Biochemist: The target is a bacterial addiction module toxin of the RelE/StbE family: MHVKWTSKARRDLYSVDGYISQDNPTAAAETVLKIIAAVESLSQHAEMGRPGRVPDTRELVIPGLPFIVPYRISSSTIVILRVYHTSRKWPDQL

The starting antibody Fv, numbered sequentially along each chain, is: VH: QVQLVQSGAEVKKPGASVKVSCKAFGYISRLSGIHWVRQAPGQGLEWVGWIGLIDGKTNYAQKFQGRVTMTRDTSISTAYMELSRLRSDDTAVYYCARSDMLGYTLDIWGQGTMVTVSS VL: DIQMTQSPSSVSASVGDRVTIACRASESISNYLNWYQQRPGKAPQLLIYAASNLESGVPSRFSGSGSGTDFTLTINSLQPEDFATYYCQQAWRTPLTFGGGTKLEIK

Predicted structure:
């Protein structure tokens, strides 16, 4: 299956990188790379995430980090919708 | 804004190697990839490969696997492409171009570097 | 690998004409299709991304449409600076692949 990142998901990841980089550029890079690697594993394990709080979505919990990645499976494509911090309140639509 | 400036033209003999540089001026996110695309005289565009700036990981087109090496030096905002065992059909303009590492839109291009391979 | 087929390979047109250029992908690429313009002796420049979005600074006479496998670039009211070669490119997966190009020549 192919993994595709929406514009919103890419901007979320940029924000994670920018925010952490203000204090620790090395930790920011490690965090972003761990998120990307965990998301890439969905290409082989598309249903690894739990059922999402938004209908027709799933959520990937990033191991060891306070991030959750909502995604949707559509045909042969995994669509990455957002990258949220675990304490953030989520909107009804992604 | 952001510019990609490439090293100057090269003339090489068959069997040699060439290393082309691509320096970024202005802000470029480390979540970018630098792609290399070549164009033989009078021909279309051919993707050679790309390197992610954040981790230095590469992806090469199959026909160049084993002959191309892409690197980057983040301290001077520069990416490199080295092509070895040159042949006459490697004669082309080599462009570097930037994309988002999670997308493949080449929104900024360098000016190109002519590499001529002749005996 | 995804093969990109452009047609026509060249077209002759006059200033003020409307020109369309077609691009077909060998498999569905959704809207992950970019268009580039290359003037003689210059690097390619991004015109349109995601099939239909104009890049900043691109004149509104350019437009793109399509989804899946079939895509079109349209230039309304051709200007002298539009005589160039146009390439489509799939942005779906590596290896990135380009159409063979369409050379737009002045009649």
């Amino acid at each position: 299956m192919h993994v595709k990142w929406t514009s919103k998901a890419r901007r979320d990841l940029y924000s994670v990188d920018g925010y952490i980089s203000q204090d620790n550029p090395t930790a920011a890079a490690e965090t972003v790379l761990k998120i990307i690697a965990a998301v890439e594993s969905l290409s082989q394990h598309a249903e690894m995430g739990r059922p999402g709080r938004v209908p027709d979505t799933r959520e990937l919990v990033i191991p060891g980090l306070p991030f959750i990645v909502p995604y949707r499976i559509s045909s042969s494509t995994i669509v990455i919708l957002r990258v949220y911090h675990t304490s953030r309140k989520w909107p009804d639509q992604l | 804004q952001v510019q990609l400036v490439q090293s100057g033209a090269e003339v090489k003999k068959p069997g040699a190697s060439v290393k082309v540089s691509c320096k970024a001026f202005g802000y470029i996110s480390r979540l970018s990839g630098i792609h290399w695309v070549r164009q033989a005289p009078g021909q279309g565009l051919e993707w050679v490969g790309w390197i992610g700036l954040i981790d230095g990981k590469t992806n090469y087109a199959q026909k160049f696997q084993g002959r191309v090496t892409m690197t980057r030096d983040t301290s001077i905002s520069t990416a490199y492409m080295e092509l070895s065992r040159l042949r006459s059909d490697d004669t082309a303009v080599y462009y570097c171009a930037r994309s988002d590492m999670l997308g493949y839109t080449l929104d900024i291009w360098g000016q190109g570097t002519m590499v001529t391979v002749s005996s | 690998d995804i093969q990109m087929t452009q047609s026509p390979s060249s077209v002759s047109a006059s200033v003020g004409d409307r020109v369309t250029i077609a691009c077909r992908a060998s498999e569905s690429i959704s809207n992950y299709l970019n268009w580039y313009q290359q003037r003689p002796g210059k690097a390619p420049q991004l015109l349109i991304y995601a099939a239909s979005n104009l890049e900043s600074g691109v004149p509104s006479r350019f437009s793109g449409s399509g989804s899946g496998t079939d895509f079109t670039l349209t230039i309304n009211s051709l200007q002298p600076e539009d005589f160039a070669t146009y390439y489509c490119q799939q942005a779906w997966r590596t290896p990135l692949t380009f159409g063979g190009g369409t050379k737009l020549e002045i009649k």

Structural biologist: All structures and binding effects here are computed and would need confirming by experiment.

Biochemist: What is the expected effect of heavy-chain D100→W?

Structural biologist: This CDR-H3 aspartate forms a salt bridge with target R10 and a hydrogen bond with Y14. The change is expected to diminish binding. Tryptophan lies against target L13, Y14, D17 and V32, hydrogen-bonding to D17, but the antibody shifts and heavy-chain R30 loses its polar contacts. The new contacts probably cannot repay the lost salt bridges.

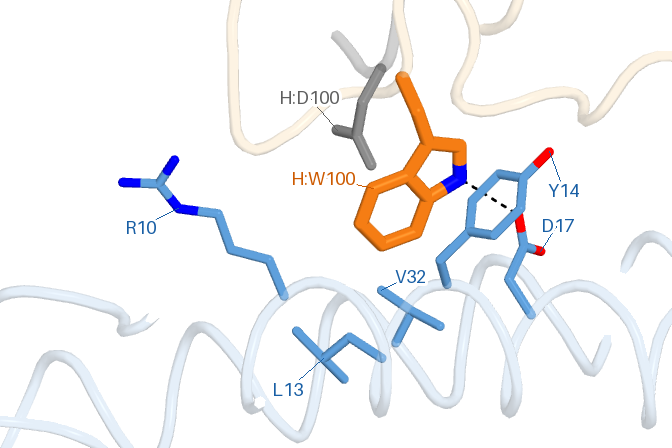
Heavy-chain D100→W overlaid in the new pose near target R10, Y14 and D17, with the old side chain gray, the new orange and the target blue. In every panel, a dashed line is a polar contact in that particular model; only those that persist from model to model count as bonds in the text.

Biochemist: Which is predicted to bind more tightly, the starting design or a variant with heavy-chain R30→K, D55→T, D100→Y and L102→I?

Structural biologist: Besides the D100 contacts, R30 pairs with target D17, D55 touches target L33, and L102 rests against target W5 and R10. The starting design is predicted to bind more tightly. In a shifted pose, K30 reaches target T26, T55 loses contact, Y100 hydrogen-bonds to target D17, and I102 adds target L13 and I36. Losing both salt bridges may again be the cost.

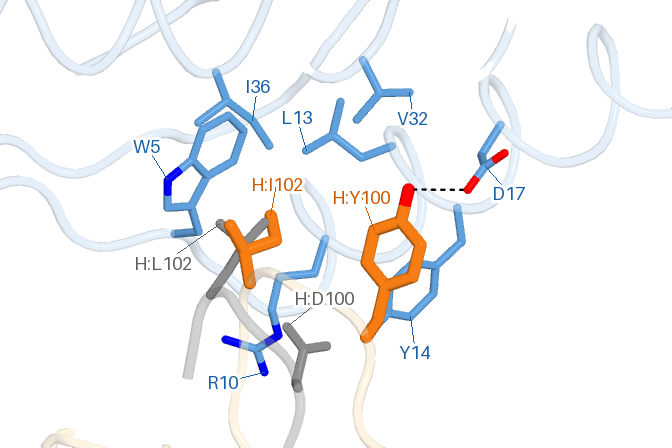
Heavy-chain L102→I and D100→Y near target W5, R10, Y14 and D17.

Biochemist: Is heavy-chain I54→V, D55→L and L102→D with light-chain Y32→F a gain or a loss?

Structural biologist: I54 and D55 meet the target helix around L33, L102 meets target W5 and R10, and Y32 touches target K4. The prediction is a large loss, with no reliable pose. Placing a charge beside target W5 could contribute, but the changes cannot be separated.

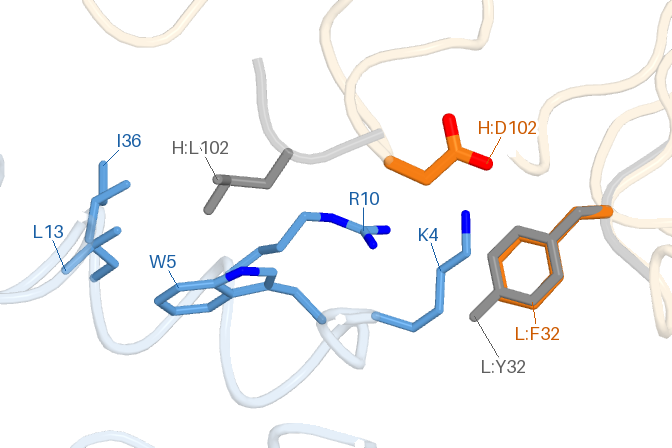
Heavy-chain L102→D and light-chain Y32→F overlaid on the earlier pose, near target K4, W5 and R10.

Biochemist: Is the effect of heavy-chain R30→G, L31→Y and L102→N with light-chain A91→L positive, negative or null?

Structural biologist: R30 holds target D17, L31 covers target L13 and Y14, L102 covers target W5 and R10, and A91 grazes target K4. The computed effect on affinity is strongly negative. No dependable complex emerges, perhaps because several contacts are disturbed together.

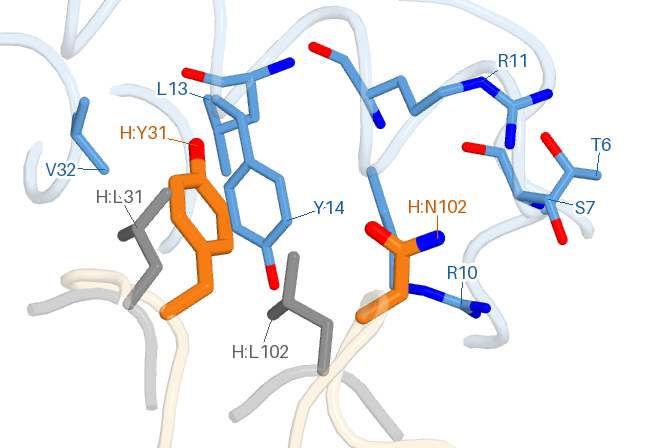
Heavy-chain L31→Y and L102→N overlaid on the earlier pose, near target R10, L13 and Y14.

Biochemist: How does heavy-chain I54→L alone affect the computed favorability of binding?

Structural biologist: This CDR-H2 isoleucine sits on target A29, V32 and L33. Predicted favorability drops sharply, and the pose becomes uncertain. Leucine is similarly hydrophobic but branches differently, suggesting that this patch is selective about shape.

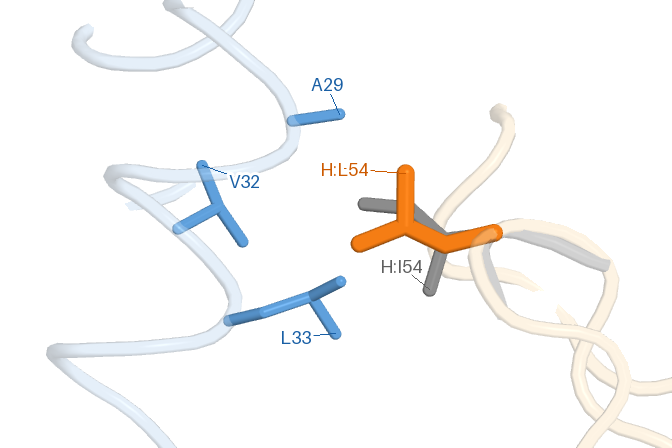
Heavy-chain I54→L overlaid on the earlier pose, near target A29, V32 and L33.

Biochemist: What should heavy-chain D55→K do?

Structural biologist: The aspartate, also in CDR-H2, leans on target L33. Lysine is expected to diminish binding greatly, leaving no trustworthy pose. It reverses the charge, but a contact with leucine does not explain such sensitivity.

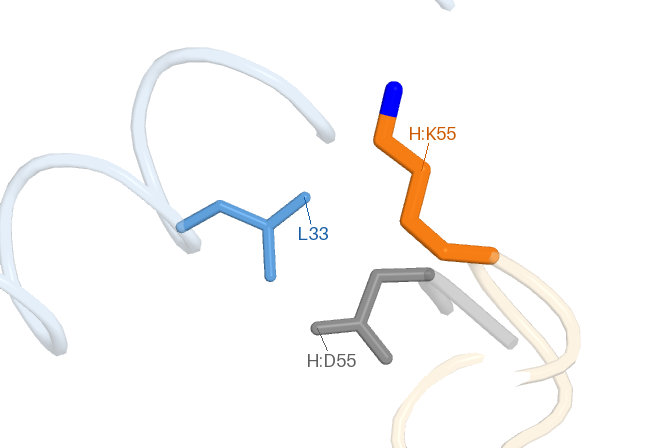
Heavy-chain D55→K beside target L33.

Biochemist: Which is expected to bind more tightly, heavy-chain L31→E or the best design so far?

Structural biologist: L31, in CDR-H1, nestles against target L13 and Y14. The best design so far, still the starting one, is predicted to bind far more tightly. The variant cannot be placed reliably, plausibly because burying a carboxylate against those side chains is costly.

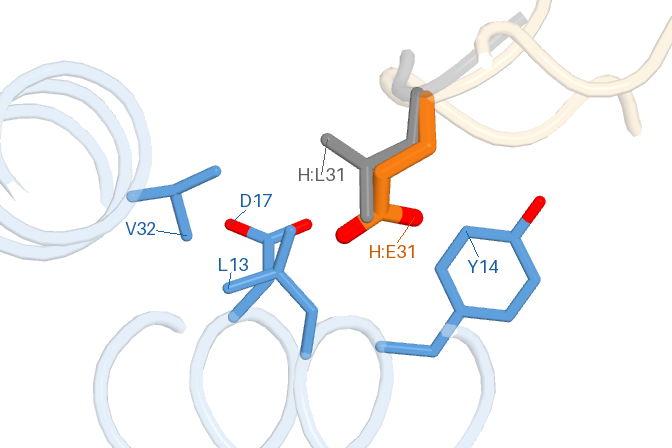
Heavy-chain L31→E overlaid on the earlier pose, near target L13, Y14 and D17.

Biochemist: Is heavy-chain L102→I by itself a gain or a loss?

Structural biologist: This CDR-H3 leucine contacts target W5 and R10. The change is a large predicted loss, with no settled pose. Branching near the backbone may fit poorly, although the earlier combination containing I102 keeps a shifted pose, so context seems to matter.

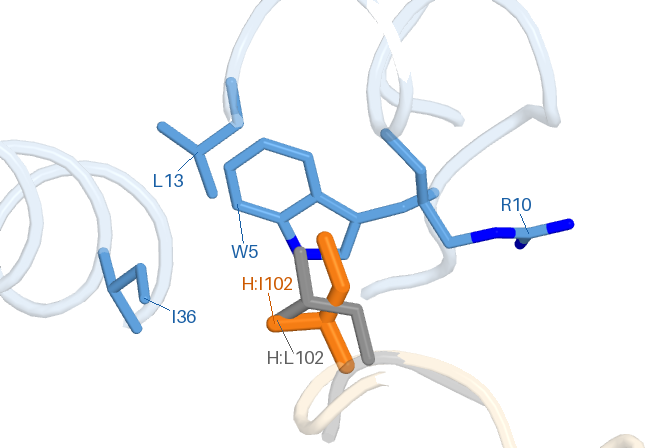
Heavy-chain L102→I near target W5, R10, L13 and I36.

Biochemist: Which way does heavy-chain R30→V move predicted affinity?

Structural biologist: From CDR-H1, arginine pairs with target D17, hydrogen-bonds to S21 and the P25 backbone, and touches A29. The modelled effect is strongly negative, and the placement is unresolved. Short, nonpolar valine presumably cannot replace that network, and nothing else compensates.

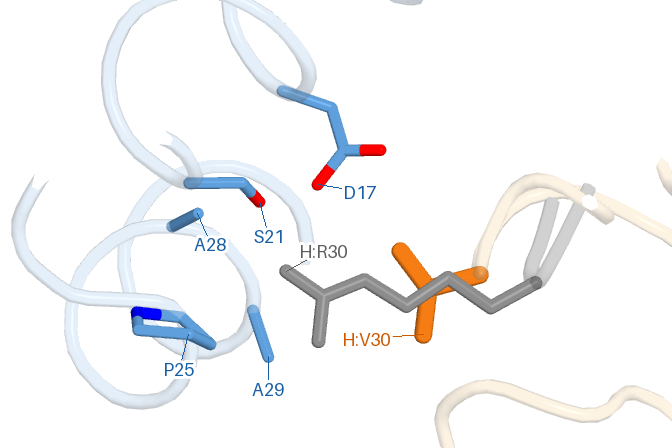
Heavy-chain R30→V near target D17, S21, P25 and A29.

Biochemist: How does favorability respond to heavy-chain L31→F, I54→R, D100→Q and L102→F?

Structural biologist: L31, I54 and L102 supply packing around target L13, V32 and W5, while D100 pairs with target R10. Computed favorability falls steeply, without a credible pose. Extra bulk, a charge on a hydrophobic patch and the removal of an acid could all contribute.

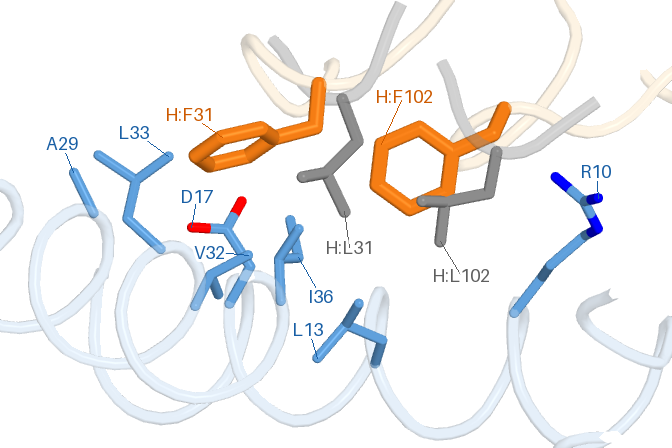
Heavy-chain L31→F and L102→F near target R10, L13, V32 and I36.

Biochemist: What is expected from light-chain R93→E?

Structural biologist: This CDR-L3 arginine only brushes target H2 and K4. The change is expected to enhance binding and is carried forward. Glutamate hydrogen-bonds to target H2, although light-chain W92 loses contact with target T77. An acid probably suits this histidine and lysine neighborhood better than arginine does.

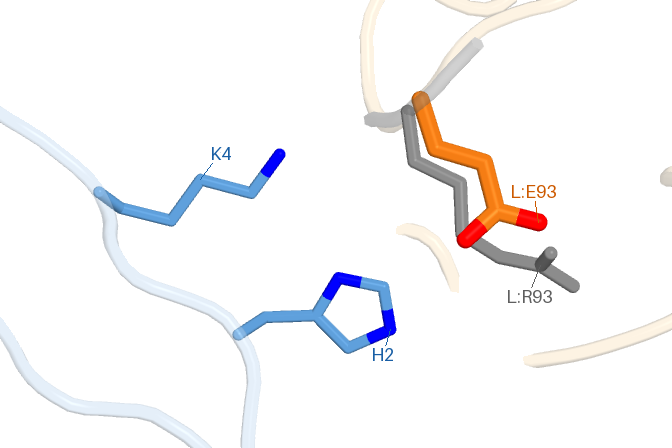
Light-chain R93→E beside target H2 and K4.

Biochemist: Is adding heavy-chain M101→I predicted to give tighter binding than the best design so far?

Structural biologist: The CDR-H3 methionine rests on target I36. The two designs look about equivalent in predicted binding, so methionine stays. Isoleucine scarcely reaches I36, suggesting that this contact contributes little.

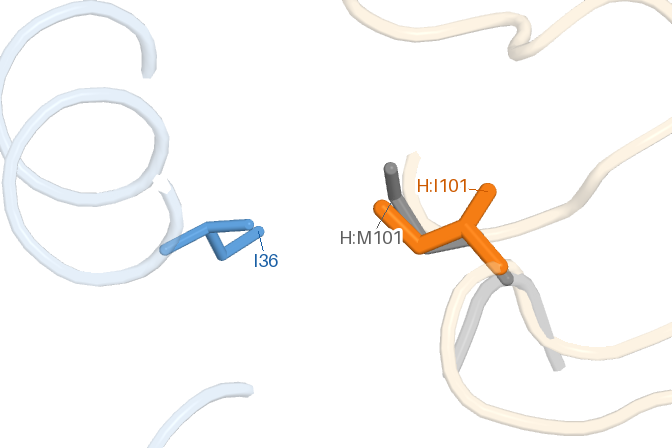
Heavy-chain M101→I beside target I36.

Biochemist: Is heavy-chain R30→S and G103→D with light-chain W92→Y and E93→K a gain or a loss?

Structural biologist: R30 has its network around target D17, and G103 has no stable contact. W92 lies against target H2 and K4, with a backbone hydrogen bond to K4, and E93 bonds to H2. The prediction is a wash, and the variant is set aside. S30 gives up the network and K93 merely rests against target H2, but D103 forms a salt bridge with target R10, Y92 hydrogen-bonds to target T77, and light-chain A91 gains a backbone bond to target K4. These gains may offset the losses.

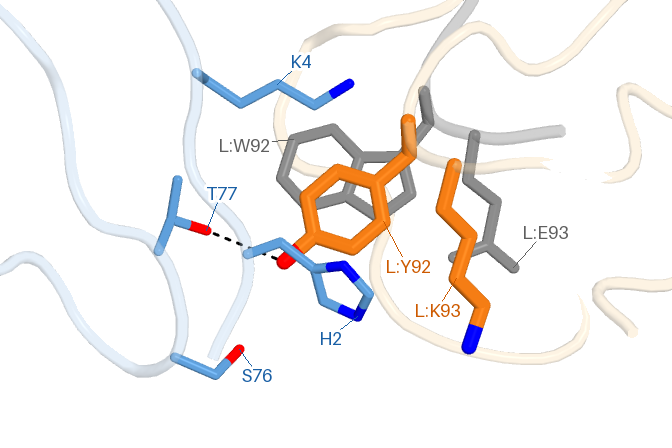
Light-chain W92→Y and E93→K near target H2, K4 and T77.

Biochemist: Is the effect of heavy-chain G52→N, M101→I and G103→H with light-chain E55→Q positive, negative or null?

Structural biologist: Of these, only M101 steadily touches the target, at I36. The predicted effect on affinity is positive, and all four changes are kept. H103 settles against target R10, I101 skims target I36, and N52 and Q55 make no lasting contact. The histidine is a plausible contributor, but no variant isolates it.

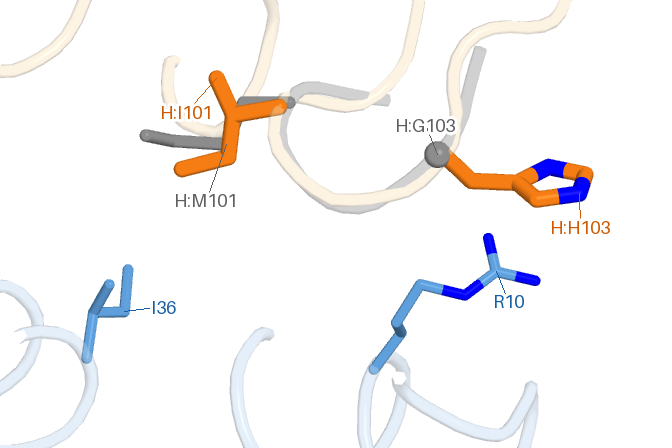
Heavy-chain G103→H and M101→I near target R10 and I36.

Biochemist: How does light-chain A91→Q affect favorability?

Structural biologist: This CDR-L3 alanine only just reaches target K4. Computed favorability is essentially unaffected, so alanine stays. Glutamine hardly engages K4 either, which probably explains why.

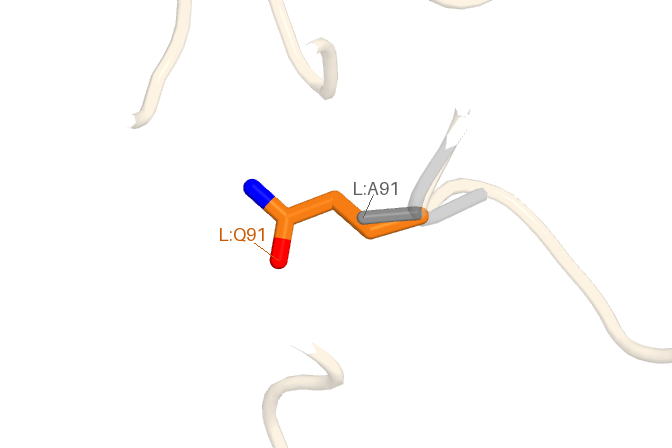
Light-chain A91→Q, with no target residue close enough to be drawn.

Biochemist: What should heavy-chain I101→Y, L102→D and H103→E with light-chain E93→H do?

Structural biologist: I101 grazes target I36, L102 contacts target W5 and R10, H103 also contacts R10, and E93 bonds to target H2. The variant is expected to diminish binding greatly. Y101 gains packing around target W5, L13 and I36, D102 bonds to the W5 backbone, and H93 touches target H2 without the hydrogen bond. E103 forms a salt bridge with target R10 while heavy-chain D100 loses its own. Crowding acids together and removing the leucine may outweigh the added contacts.

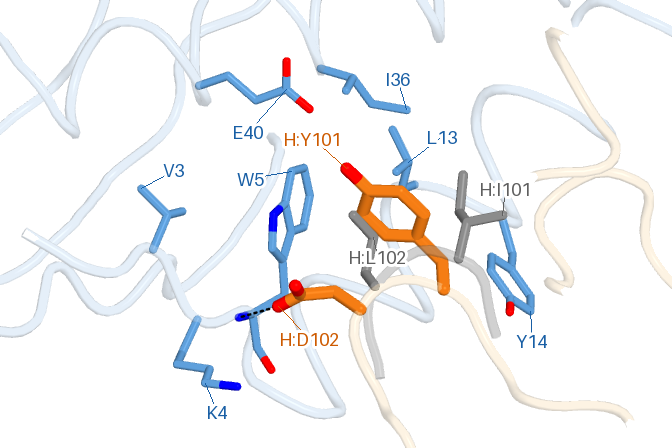
Heavy-chain I101→Y and L102→D near target W5, L13, Y14 and I36.

Biochemist: Which is predicted to bind more tightly, heavy-chain D100→Y or the best design so far?

Structural biologist: D100 still pairs with target R10 and hydrogen-bonds to Y14. The best design so far is predicted to bind much more tightly, and the variant has no convincing pose. As with tryptophan, an aromatic ring seems a poor substitute for this small acid.

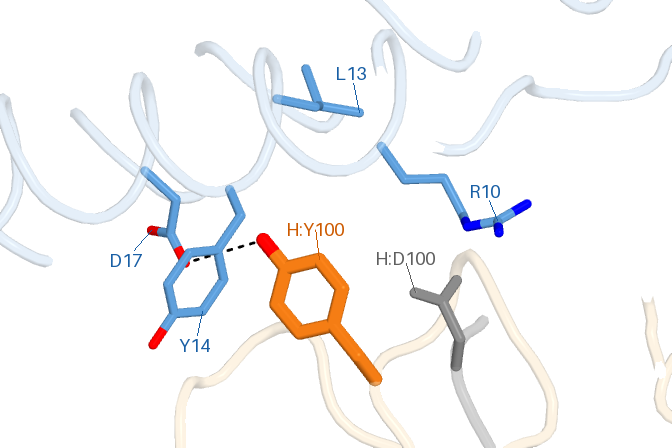
Heavy-chain D100→Y near target R10, L13, Y14 and D17.

Biochemist: Which design is best overall?

Structural biologist: The one carrying heavy-chain G52→N, M101→I and G103→H with light-chain E55→Q and R93→E. It has a confidently modelled interface and far better predicted binding than the start: VH: QVQLVQSGAEVKKPGASVKVSCKAFGYISRLSGIHWVRQAPGQGLEWVGWINLIDGKTNYAQKFQGRVTMTRDTSISTAYMELSRLRSDDTAVYYCARSDILHYTLDIWGQGTMVTVSS VL: DIQMTQSPSSVSASVGDRVTIACRASESISNYLNWYQQRPGKAPQLLIYAASNLQSGVPSRFSGSGSGTDFTLTINSLQPEDFATYYCQQAWETPLTFGGGTKLEIK

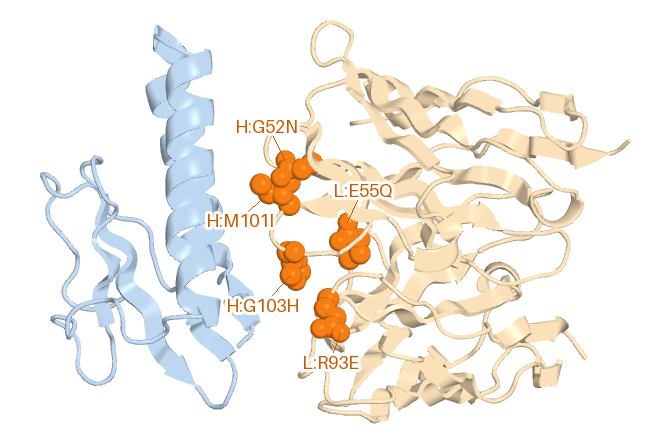
The final complex, with the target pale blue, the antibody pale orange and the changed side chains as orange spheres.

Biochemist: What does this target want from a binder?

Structural biologist: On the heavy chain, the predictions favor arginine at 30 for target D17, S21 and P25, and aspartate at 100 for target R10 and Y14. They also favor closely fitted aliphatic side chains: L31 on target L13 and Y14, I54 on target A29, V32 and L33, and L102 on target W5 and R10. Heavy-chain D55 is worth retaining, and H103 may add useful packing. On the light chain, they favor glutamate at 93 facing target H2, with aromatics retained at 32 and 92 beside target K4.

Heavy-chain 101 and light-chain 91 appear to allow some variation. The predictions argue against aromatics at heavy-chain 100, acids at 31 or 102, lysine at 55, and removing R30 without compensation. Even exchanging leucine and isoleucine at heavy-chain 54 or 102 is predicted to be costly.